Biochemist: The target is a carboxypeptidase regulatory-like domain protein from Calidithermus: MAGVLAACGGGGGASGGEIQGSVRAPAGGSAAGSRVIACFVEGNQCNAQSPNTRATVVGANGAYNLSLAAGQYVVLAIKDVDGSGSLTAGDYGGIYTEGGKVVAVSPPKAGVNIQMEVLTEDSGLRAQGLEGIPSR

The starting minibinder is: SSSYVRRLLRFFLAYYRLMRRVEEEEEGGEGGSEEAFIEALAFAFNFMANVLFVLERRGEEPTEEAMERVMRRNAEAHLRAFRRRLRA

Here is the predicted structure of the unmutated complex.
């Protein structure tokens, strides 16, 4: 899993900047109104609670722009297709990859393009298997 | 490539839905703000990224079985952190 970490350190990303790119929907769908989330990488994880973790809305043409502090980010795109306010099967999701692997990016960077797929309920995690994890 | 990403997205959705059940238990099903939706997505994404980092450190390929194993081991602690966030 060598492609997940942005090992280079602060030298390349010291000043921060923008990431830019496009989001594409599955065939027959629209990417407009999707959300792009850049999750700030700290050590061996991305930190959802970091003030560096930012999100933006994808424009009508599928384009987006995010201003980010210096650092490394893993980037996700999500669309709530039916407007339910929750993410369910049938909605869209995608993750930024290079060479078929999830990689972190360091601003500034153009061409951070994400192809979304239709999300399905048939995951590798059985719902029953997750039922055994304490939720109480 | 698409198989790898598809597996990650399935895990992401499954974990997000588990987190939604926890949220309903703590808040009585009162979702709805855009900010809350984005934060929940970022938390689920954080969990998925952590699973990948654990597998990378162990030199394991992110097969469905390997990801499922790591998720089961780490989900309890992550969900406790999420509950603390909801109560803060």
């Amino acid at each position: 899993m060598a492609g997940v970490l942005a090992a280079c350190g602060g030298g390349g990303g010291a000043s921060g900047g923008e990431i830019q790119g496009s989001v594409r929907a599955p065939a027959g769908g629209s990417a407009a109104g999707s959300r792009v989330i850049a999750c700030f990488v700290e050590g061996n994880q991305c930190n959802a609670q970091s003030p560096n973790t930012r999100a933006t809305v994808v424009g009508a043409n599928g384009a987006y722009n995010l201003s980010l502090a210096a650092g490394q980010y893993v980037v996700l795109a999500i669309k709530d297709v039916d407007g339910s306010g929750s993410l369910t099967a049938g909605d869209y999701g995608g993750i930024y990859t290079e060479g078929g692997k999830v990689v972190a990016v360091s601003p500034p960077k153009a061409g951070v393009n994400i192809q979304m797929e239709v999300l399905t309920e048939d995951s590798g995690l059985r719902a029953q298997g997750l039922e055994g994890i304490p939720s109480r | 490539s698409s198989s790898y990403v598809r597996r990650l997205l399935r895990f992401f959705l499954a974990y997000y839905r588990l987190m939604r059940r926890v949220e309903e238990e703590e808040e009585g099903g009162e979702g709805g703000s855009e900010e809350a939706f984005i934060e929940a997505l970022a938390f689920a994404f954080n969990f998925m990224a952590n699973v990948l980092f654990v597998l990378e450190r162990r030199g394991e390929e992110p097969t469905e079985e390997a990801m499922e194993r790591v998720m089961r081991r780490n989900a309890e602690a992550h969900l406790r952190a999420f509950r603390r966030r909801l109560r803060a």

Structural biologist: All structures and effects here are computed predictions, not measurements.

Biochemist: What happens with tyrosine in place of the binder's Asn46 and leucine in place of Phe53, both in helix 2?

Structural biologist: Predicted affinity falls sharply. Tyr46 trades a hydrogen bond to the target's Cys46 backbone for one to Gln45, while Leu53 keeps the target's Asn44 but loses Leu5, Val41 and Gln45. Crowding at one position or lost packing at the other could be responsible. The starting sequence remains the working design.

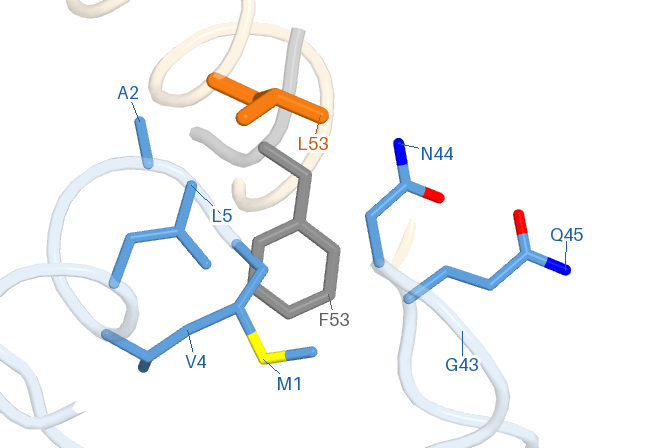
Leucine in place of Phe53 near the target's Leu5, Asn44 and Gln45, with the old side chain gray, the new orange and target residues blue. These views use one predicted model apiece and draw its polar contacts as dashes; the discussion ignores those that don't recur across predictions.

Biochemist: What about isoleucine in place of Ala42 and alanine in place of Asn46?

Structural biologist: Predicted binding is much stronger, and both are carried forward. Ile42 reaches beyond the target's Ala48 to Ile37 and Thr53. Ala46 gives up its hydrogen bond, but the binder's Asn50 now bonds to the target's Cys46 backbone. Fuller hydrophobic packing and a closer fit plausibly help, though their shares are unknown.

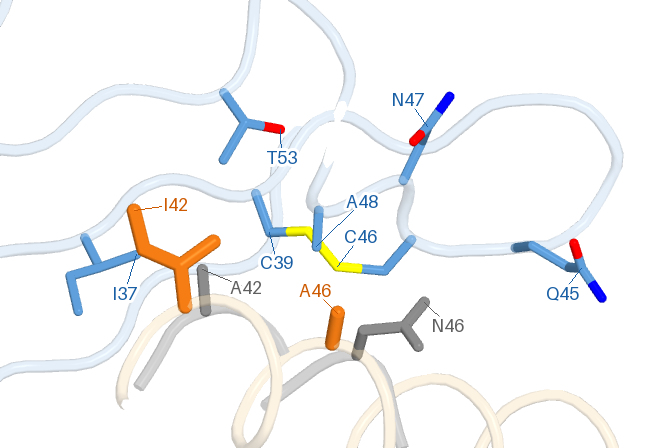
Isoleucine in place of Ala42 and alanine in place of Asn46, by the target's Ile37, Cys46 and Ala48.

Biochemist: In helix 1, glutamine in place of Leu9 and phenylalanine in place of Tyr16?

Structural biologist: The pair is predicted to weaken binding greatly and is dropped. Leu9 lies across the target's Gly93, Gly94, Ile95, Glu117 and Leu119; polar glutamine retains only Leu119. Phe16 still rests on the target's Leu87 but lacks the hydroxyl that bonds to its backbone. Either loss could matter.

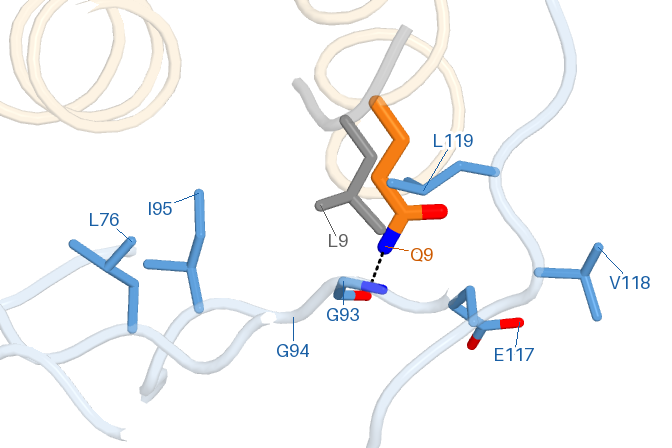
Glutamine in place of Leu9, by the target's Gly93, Ile95 and Leu119.

Biochemist: And tryptophan in place of Phe43, with alanine in place of Glu68 in helix 3?

Structural biologist: Predicted affinity rises, so both join the working design. Trp43 meets the same target residues, Ala48 and Gln49, perhaps covering them better with its larger ring. Ala68 exchanges a hydrogen bond to the target's Gly129 backbone for contact with Gln128. The binder's Tyr4 also gains a bond to the target's Val102 backbone, so the cause is unclear.

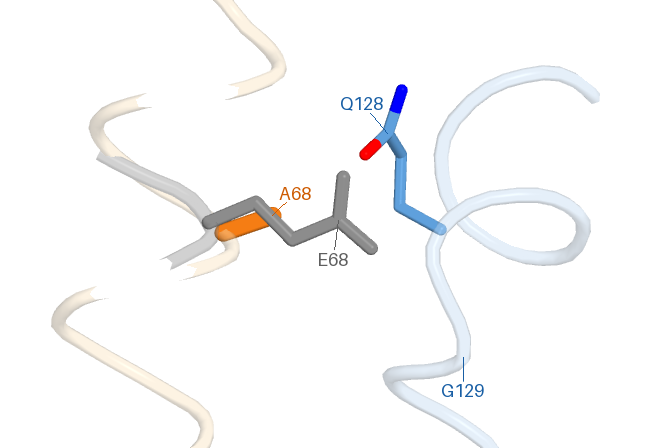
Alanine in place of Glu68, near the target's Gln128 and Gly129.

Biochemist: How about asparagine in place of Phe37 and glutamate in place of Arg72?

Structural biologist: Predicted binding is about the same, and neither is kept. Phe37 lies against the target's Arg35 and the loop from Gly85 to Leu87, which asparagine only grazes. Glu72 loses arginine's hydrogen bond to the target's Gln128 backbone. These contacts appear dispensable.

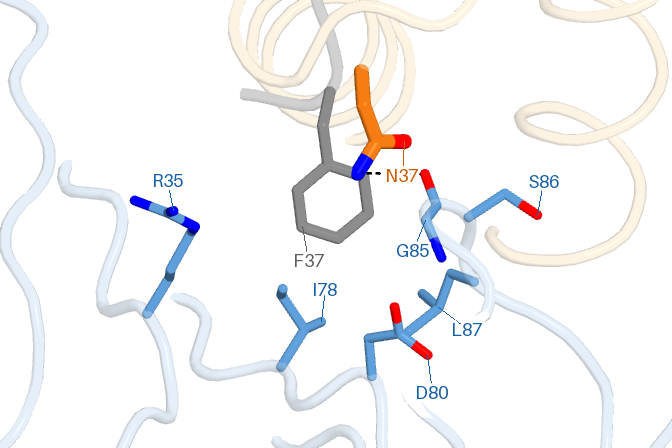
Asparagine in place of Phe37, by the target's Arg35, Gly85 and Leu87.

Biochemist: What follows from asparagine in place of Val5 and valine in place of Phe11?

Structural biologist: Predicted affinity falls, so the working design stands. Val5 only brushes the target, whereas Asn5 bonds to the target's Ile95 backbone. Val11 still meets the target's Leu125, with a smaller side chain. The new bond may not repay the cost of shedding water from asparagine, or the ring may be missed.

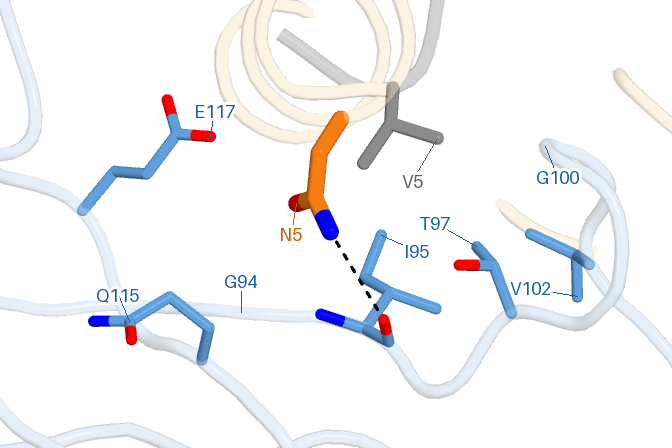
Asparagine in place of Val5, near the target's Ile95, Thr97 and Val102.

Biochemist: And valine in place of Leu79, in helix 3?

Structural biologist: It is predicted to strengthen binding and is carried forward. Leu79 skims the target's Ile133 and Pro134, and valine has no lasting contact. Elsewhere, the binder's Tyr4 and Phe37 gain packing while Leu13 loses some. The contacts offer no clear explanation.

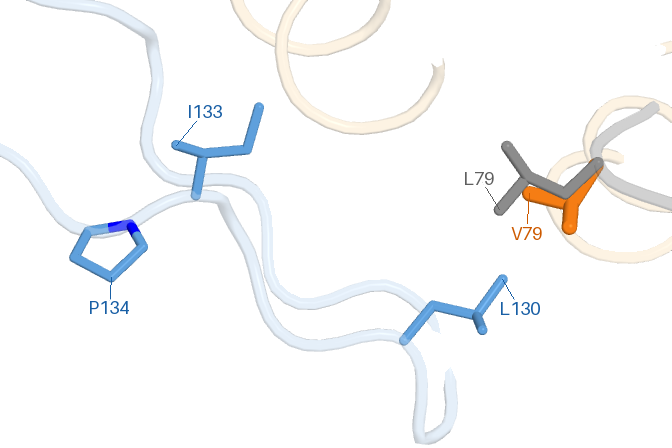
Valine in place of Leu79, near the target's Ile133 and Pro134.

Biochemist: What about aspartate in place of Tyr16 and methionine in place of Arg17?

Structural biologist: Predicted binding is far weaker, and both are discarded. The binder can no longer be placed reliably, so its new contacts are unknown. Tyr16 packs against the target's Leu87 and bonds to its backbone and to Ser86, while Arg17 hardly reaches Thr88. That makes exchanging the ring for a short, charged group the likelier cause.

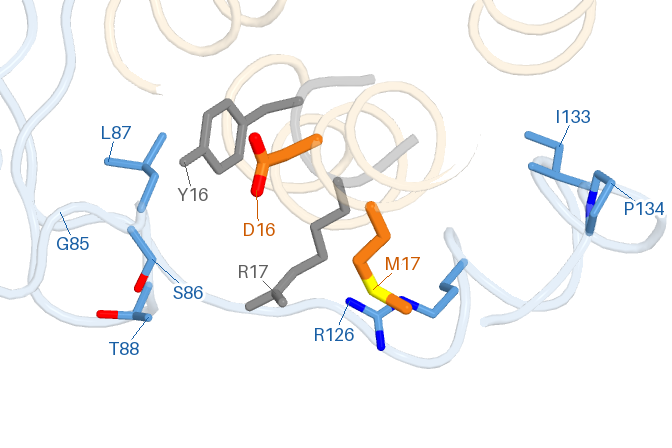
Aspartate in place of Tyr16 and methionine in place of Arg17, by the target's Ser86, Leu87 and Thr88.

Biochemist: In helix 2, asparagine in place of Arg57?

Structural biologist: Predicted affinity falls, and arginine stays. Its long side chain lies against the target's Asn44, which the shorter asparagine scarcely touches. Reach probably matters here, although the lost charge could also contribute.

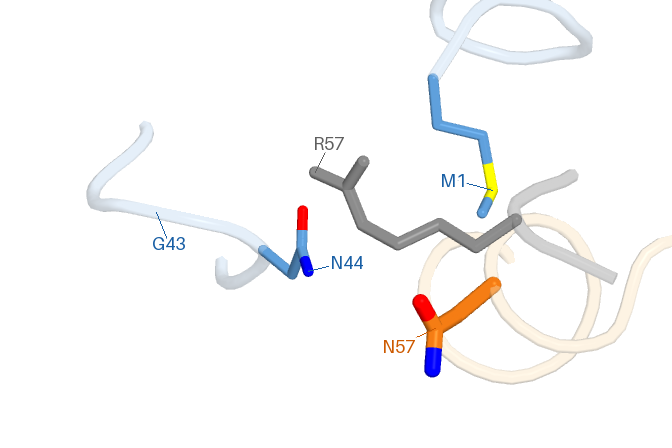
Asparagine in place of Arg57, near the target's Gly43 and Asn44.

Biochemist: Suppose asparagine in place of Phe37 comes with leucine in place of Phe45?

Structural biologist: That design is predicted to weaken binding and is set aside. Asn37 again loses most of its packing. Leu45 keeps the target's Cys39 and Leu76 and picks up Ile37, but leaves Val74 and Val75. Since Asn37 is tolerated in the earlier pair, I suspect leucine covers these hydrophobic strands less well than the ring.

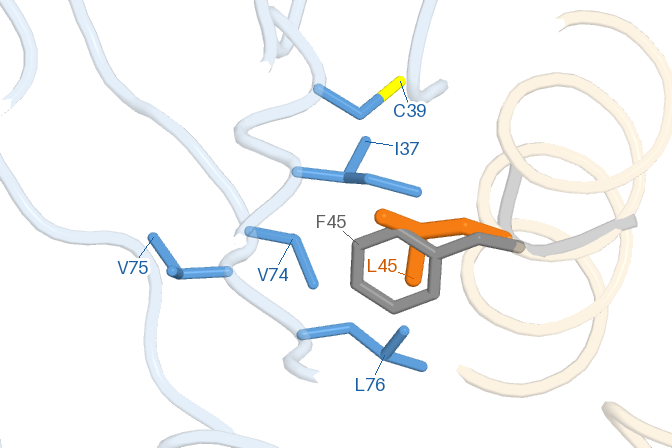
Leucine in place of Phe45, by the target's Cys39, Val74 and Leu76.

Biochemist: And glutamate in place of Arg17, with methionine in place of Ile38?

Structural biologist: Predicted affinity holds level, so neither is adopted. Glu17 gains contact with the target's Gly124 and Leu125, including a backbone hydrogen bond, and Met38 adds the target's Ile37 to Arg35. The binder's Phe11 meanwhile moves from the target's Leu125 to Gln128, so this loop may simply be swapping partners.

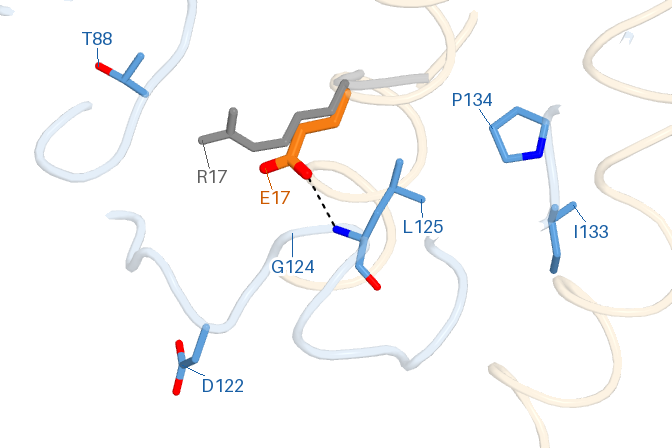
Glutamate in place of Arg17, near the target's Gly124 and Leu125.

Biochemist: What about phenylalanine in place of Arg20, with asparagine in place of Arg57?

Structural biologist: Predicted affinity falls steeply, further than with Asn57 alone, and both are dropped. Asn57 again pulls away from the target's Asn44. Phe20 settles on the target's Ser86, which arginine only brushes, and the binder's Tyr16 loses its hydrogen bond there. The ring seems to add a cost, perhaps by intruding on this polar loop.

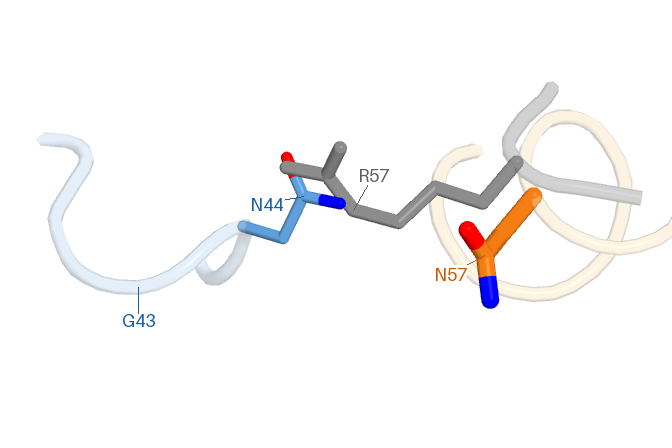
Asparagine in place of Arg57, beside the target's Gly43 and Asn44.

Biochemist: And methionine in place of Leu9, again with asparagine in place of Arg57?

Structural biologist: Predicted binding is weaker, and the working design is unchanged. Met9 preserves leucine's contacts except the target's Glu117, while Asn57 again falls short of the target's Asn44. Asn57 alone gives a similar result, so methionine, also hydrophobic, may be tolerated.

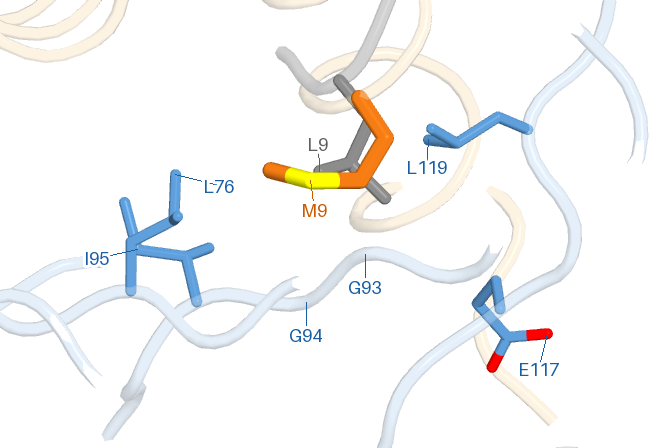
Methionine in place of Leu9, by the target's Gly94, Ile95 and Leu119.

Biochemist: At the start of helix 1, aspartate in place of Ser2?

Structural biologist: Predicted affinity barely moves, so serine stays. It only grazes the target's Glu117, and aspartate makes no stable contact. The position seems too peripheral for the charge to matter.

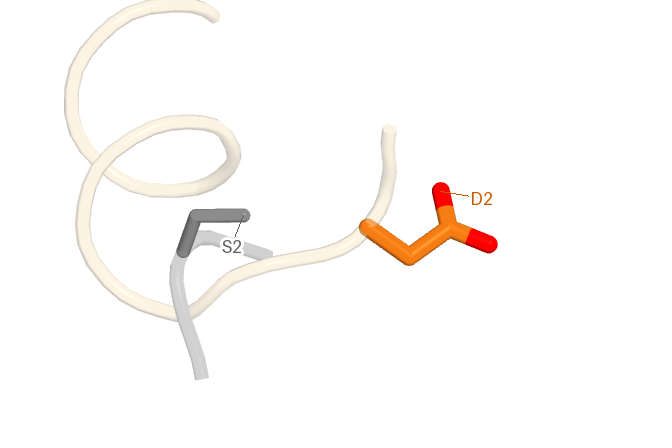
Aspartate in place of Ser2, with the old binder laid onto the new pose and no target residue close enough to draw.

Biochemist: What does methionine in place of Ile38 do by itself?

Structural biologist: Predicted binding is essentially unchanged, and it is not kept. Methionine retains the target's Arg35 and extends to Ile37, while the binder's Tyr4 loses its bond to the target's Val102. Either hydrophobic side chain appears adequate.

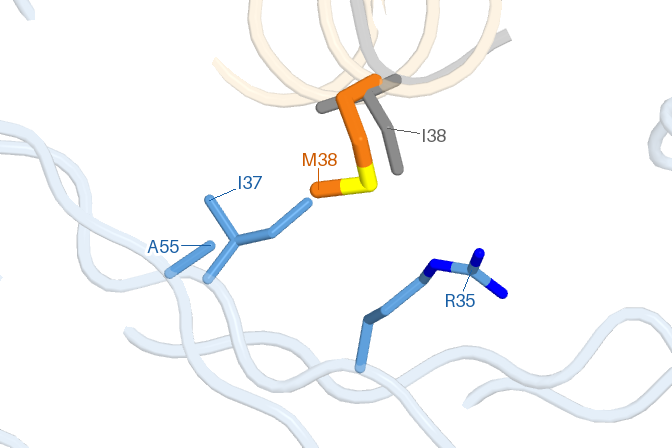
Methionine in place of Ile38, by the target's Arg35 and Ile37.

Biochemist: How about histidine in place of Leu13 and lysine in place of Glu76?

Structural biologist: They leave predicted affinity about where it is, and neither is carried forward. His13 keeps leucine's contact with the target's Leu87, bonds to its backbone and reaches Thr88. Position 76, in helix 3, stays clear of the target either way. The new bond may merely replace one to water.

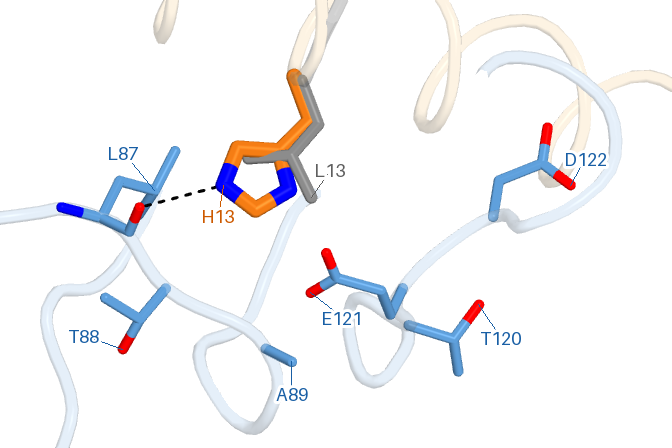
Histidine in place of Leu13, near the target's Leu87 and Thr88.

Biochemist: And isoleucine in place of Phe37?

Structural biologist: There is no appreciable change in predicted binding, so phenylalanine remains. Of the target's Arg35, Asp80, Gly85, Ser86 and Leu87, isoleucine keeps only Gly85. The binder's Tyr16 also loses its hydrogen bonds, suggesting that neither they nor the ring at 37 are essential.

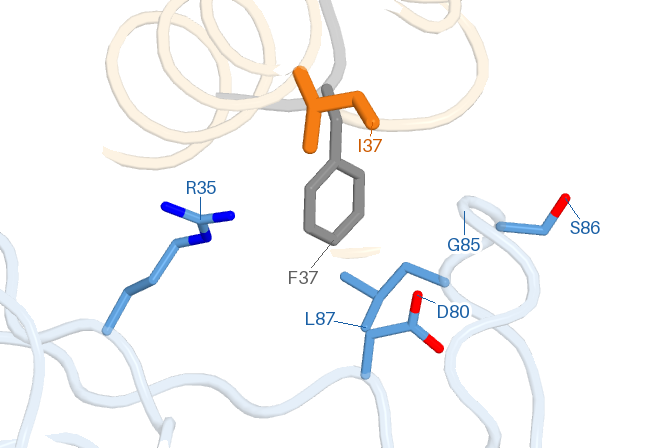
Isoleucine in place of Phe37, by the target's Arg35, Gly85 and Leu87.

Biochemist: What about tyrosine in place of Leu9?

Structural biologist: The substitution is predicted to weaken binding markedly, and leucine stays. Tyrosine keeps all of leucine's contacts and adds a hydrogen bond to the target's Ile95 backbone, so the contacts do not explain the loss. Perhaps the rigid ring is too bulky for a patch that accommodates leucine and, apparently, flexible methionine.

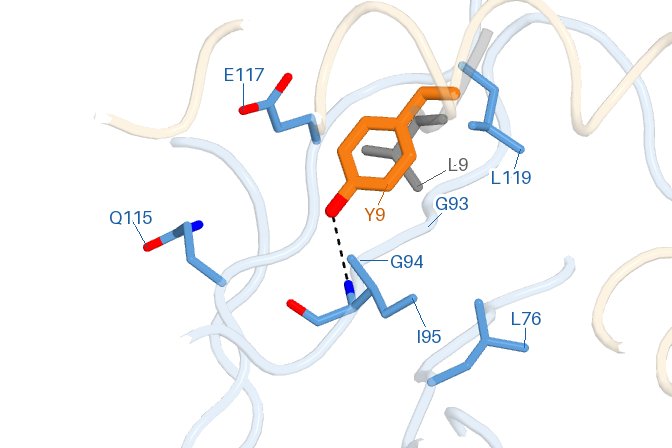
Tyrosine in place of Leu9, by the target's Gly93, Ile95 and Leu119.

Biochemist: And lysine in place of Phe12, with lysine in place of Asn50?

Structural biologist: Predicted affinity falls a long way, and both are dropped. Phe12 sits on the target's Leu76, Ile78 and Leu87; lysine keeps only Ile78. Lys50 retains the target's Gln45 but loses Cys46 and its backbone hydrogen bond. A charge on a hydrophobic patch and the missing bond are both plausible causes.

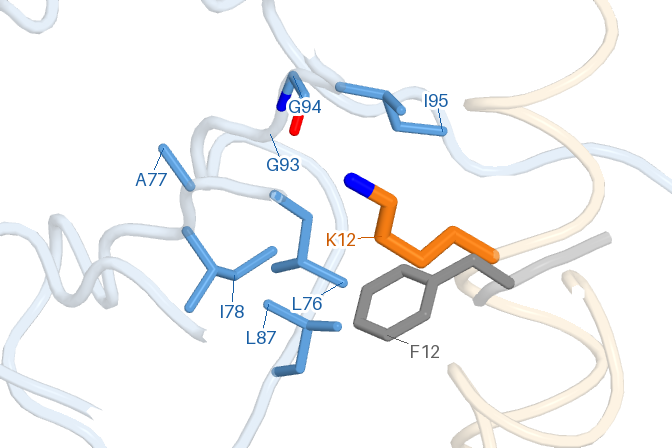
Lysine in place of Phe12, by the target's Leu76, Ile78 and Leu87.

Biochemist: Which design is best overall?

Structural biologist: The working design, carrying Ile42, Trp43, Ala46, Ala68 and Val79. Its interface is confidently modelled, and its predicted binding is much stronger than at the start.

Its sequence is: SSSYVRRLLRFFLAYYRLMRRVEEEEEGGEGGSEEAFIEALIWAFAFMANVLFVLERRGEEPTEEAMARVMRRNAEAHVRAFRRRLRA

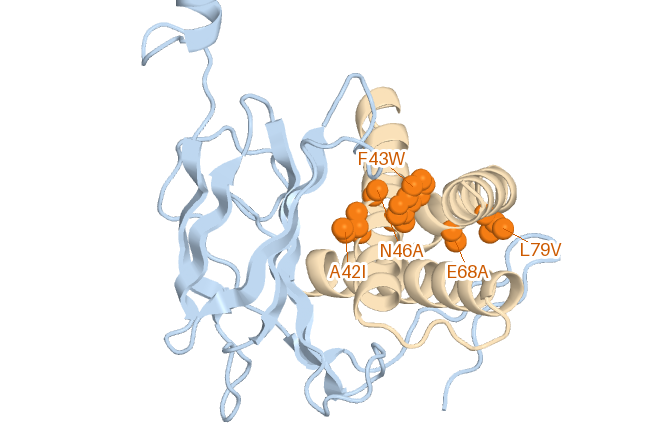
The final complex, with the target pale blue, the binder pale orange and side chains that differ from the start as orange spheres.

Biochemist: What does this target want from a binder?

Structural biologist: The predictions favor hydrophobic side chains from helices 1 and 2 fitted to its strands: binder Leu9 over the target's Gly93 to Ile95, Phe12 over Leu76 and Ile78, and Phe45 over Cys39 and Val74 to Leu76. Around the target's loop from Asn44 to Gln49, they favor branched Ile42, large aromatics at 43 and 53, small Ala46, a backbone hydrogen bond from Asn50 and long Arg57. Binder Tyr16 suits the target's Leu87. Much of this comes from paired substitutions, so individual contributions remain uncertain.

The predictions argue against tyrosine at binder position 9 and asparagine at 57 and, less directly, against charge at 12, 16 or 50 and aromatic rings at 20 or 46. Positions 2, 13, 37 and 38 tolerate the substitutions tried. Extra contacts or hydrogen bonds alone do not reliably raise predicted affinity; size and chemistry that match the surface appear to matter more.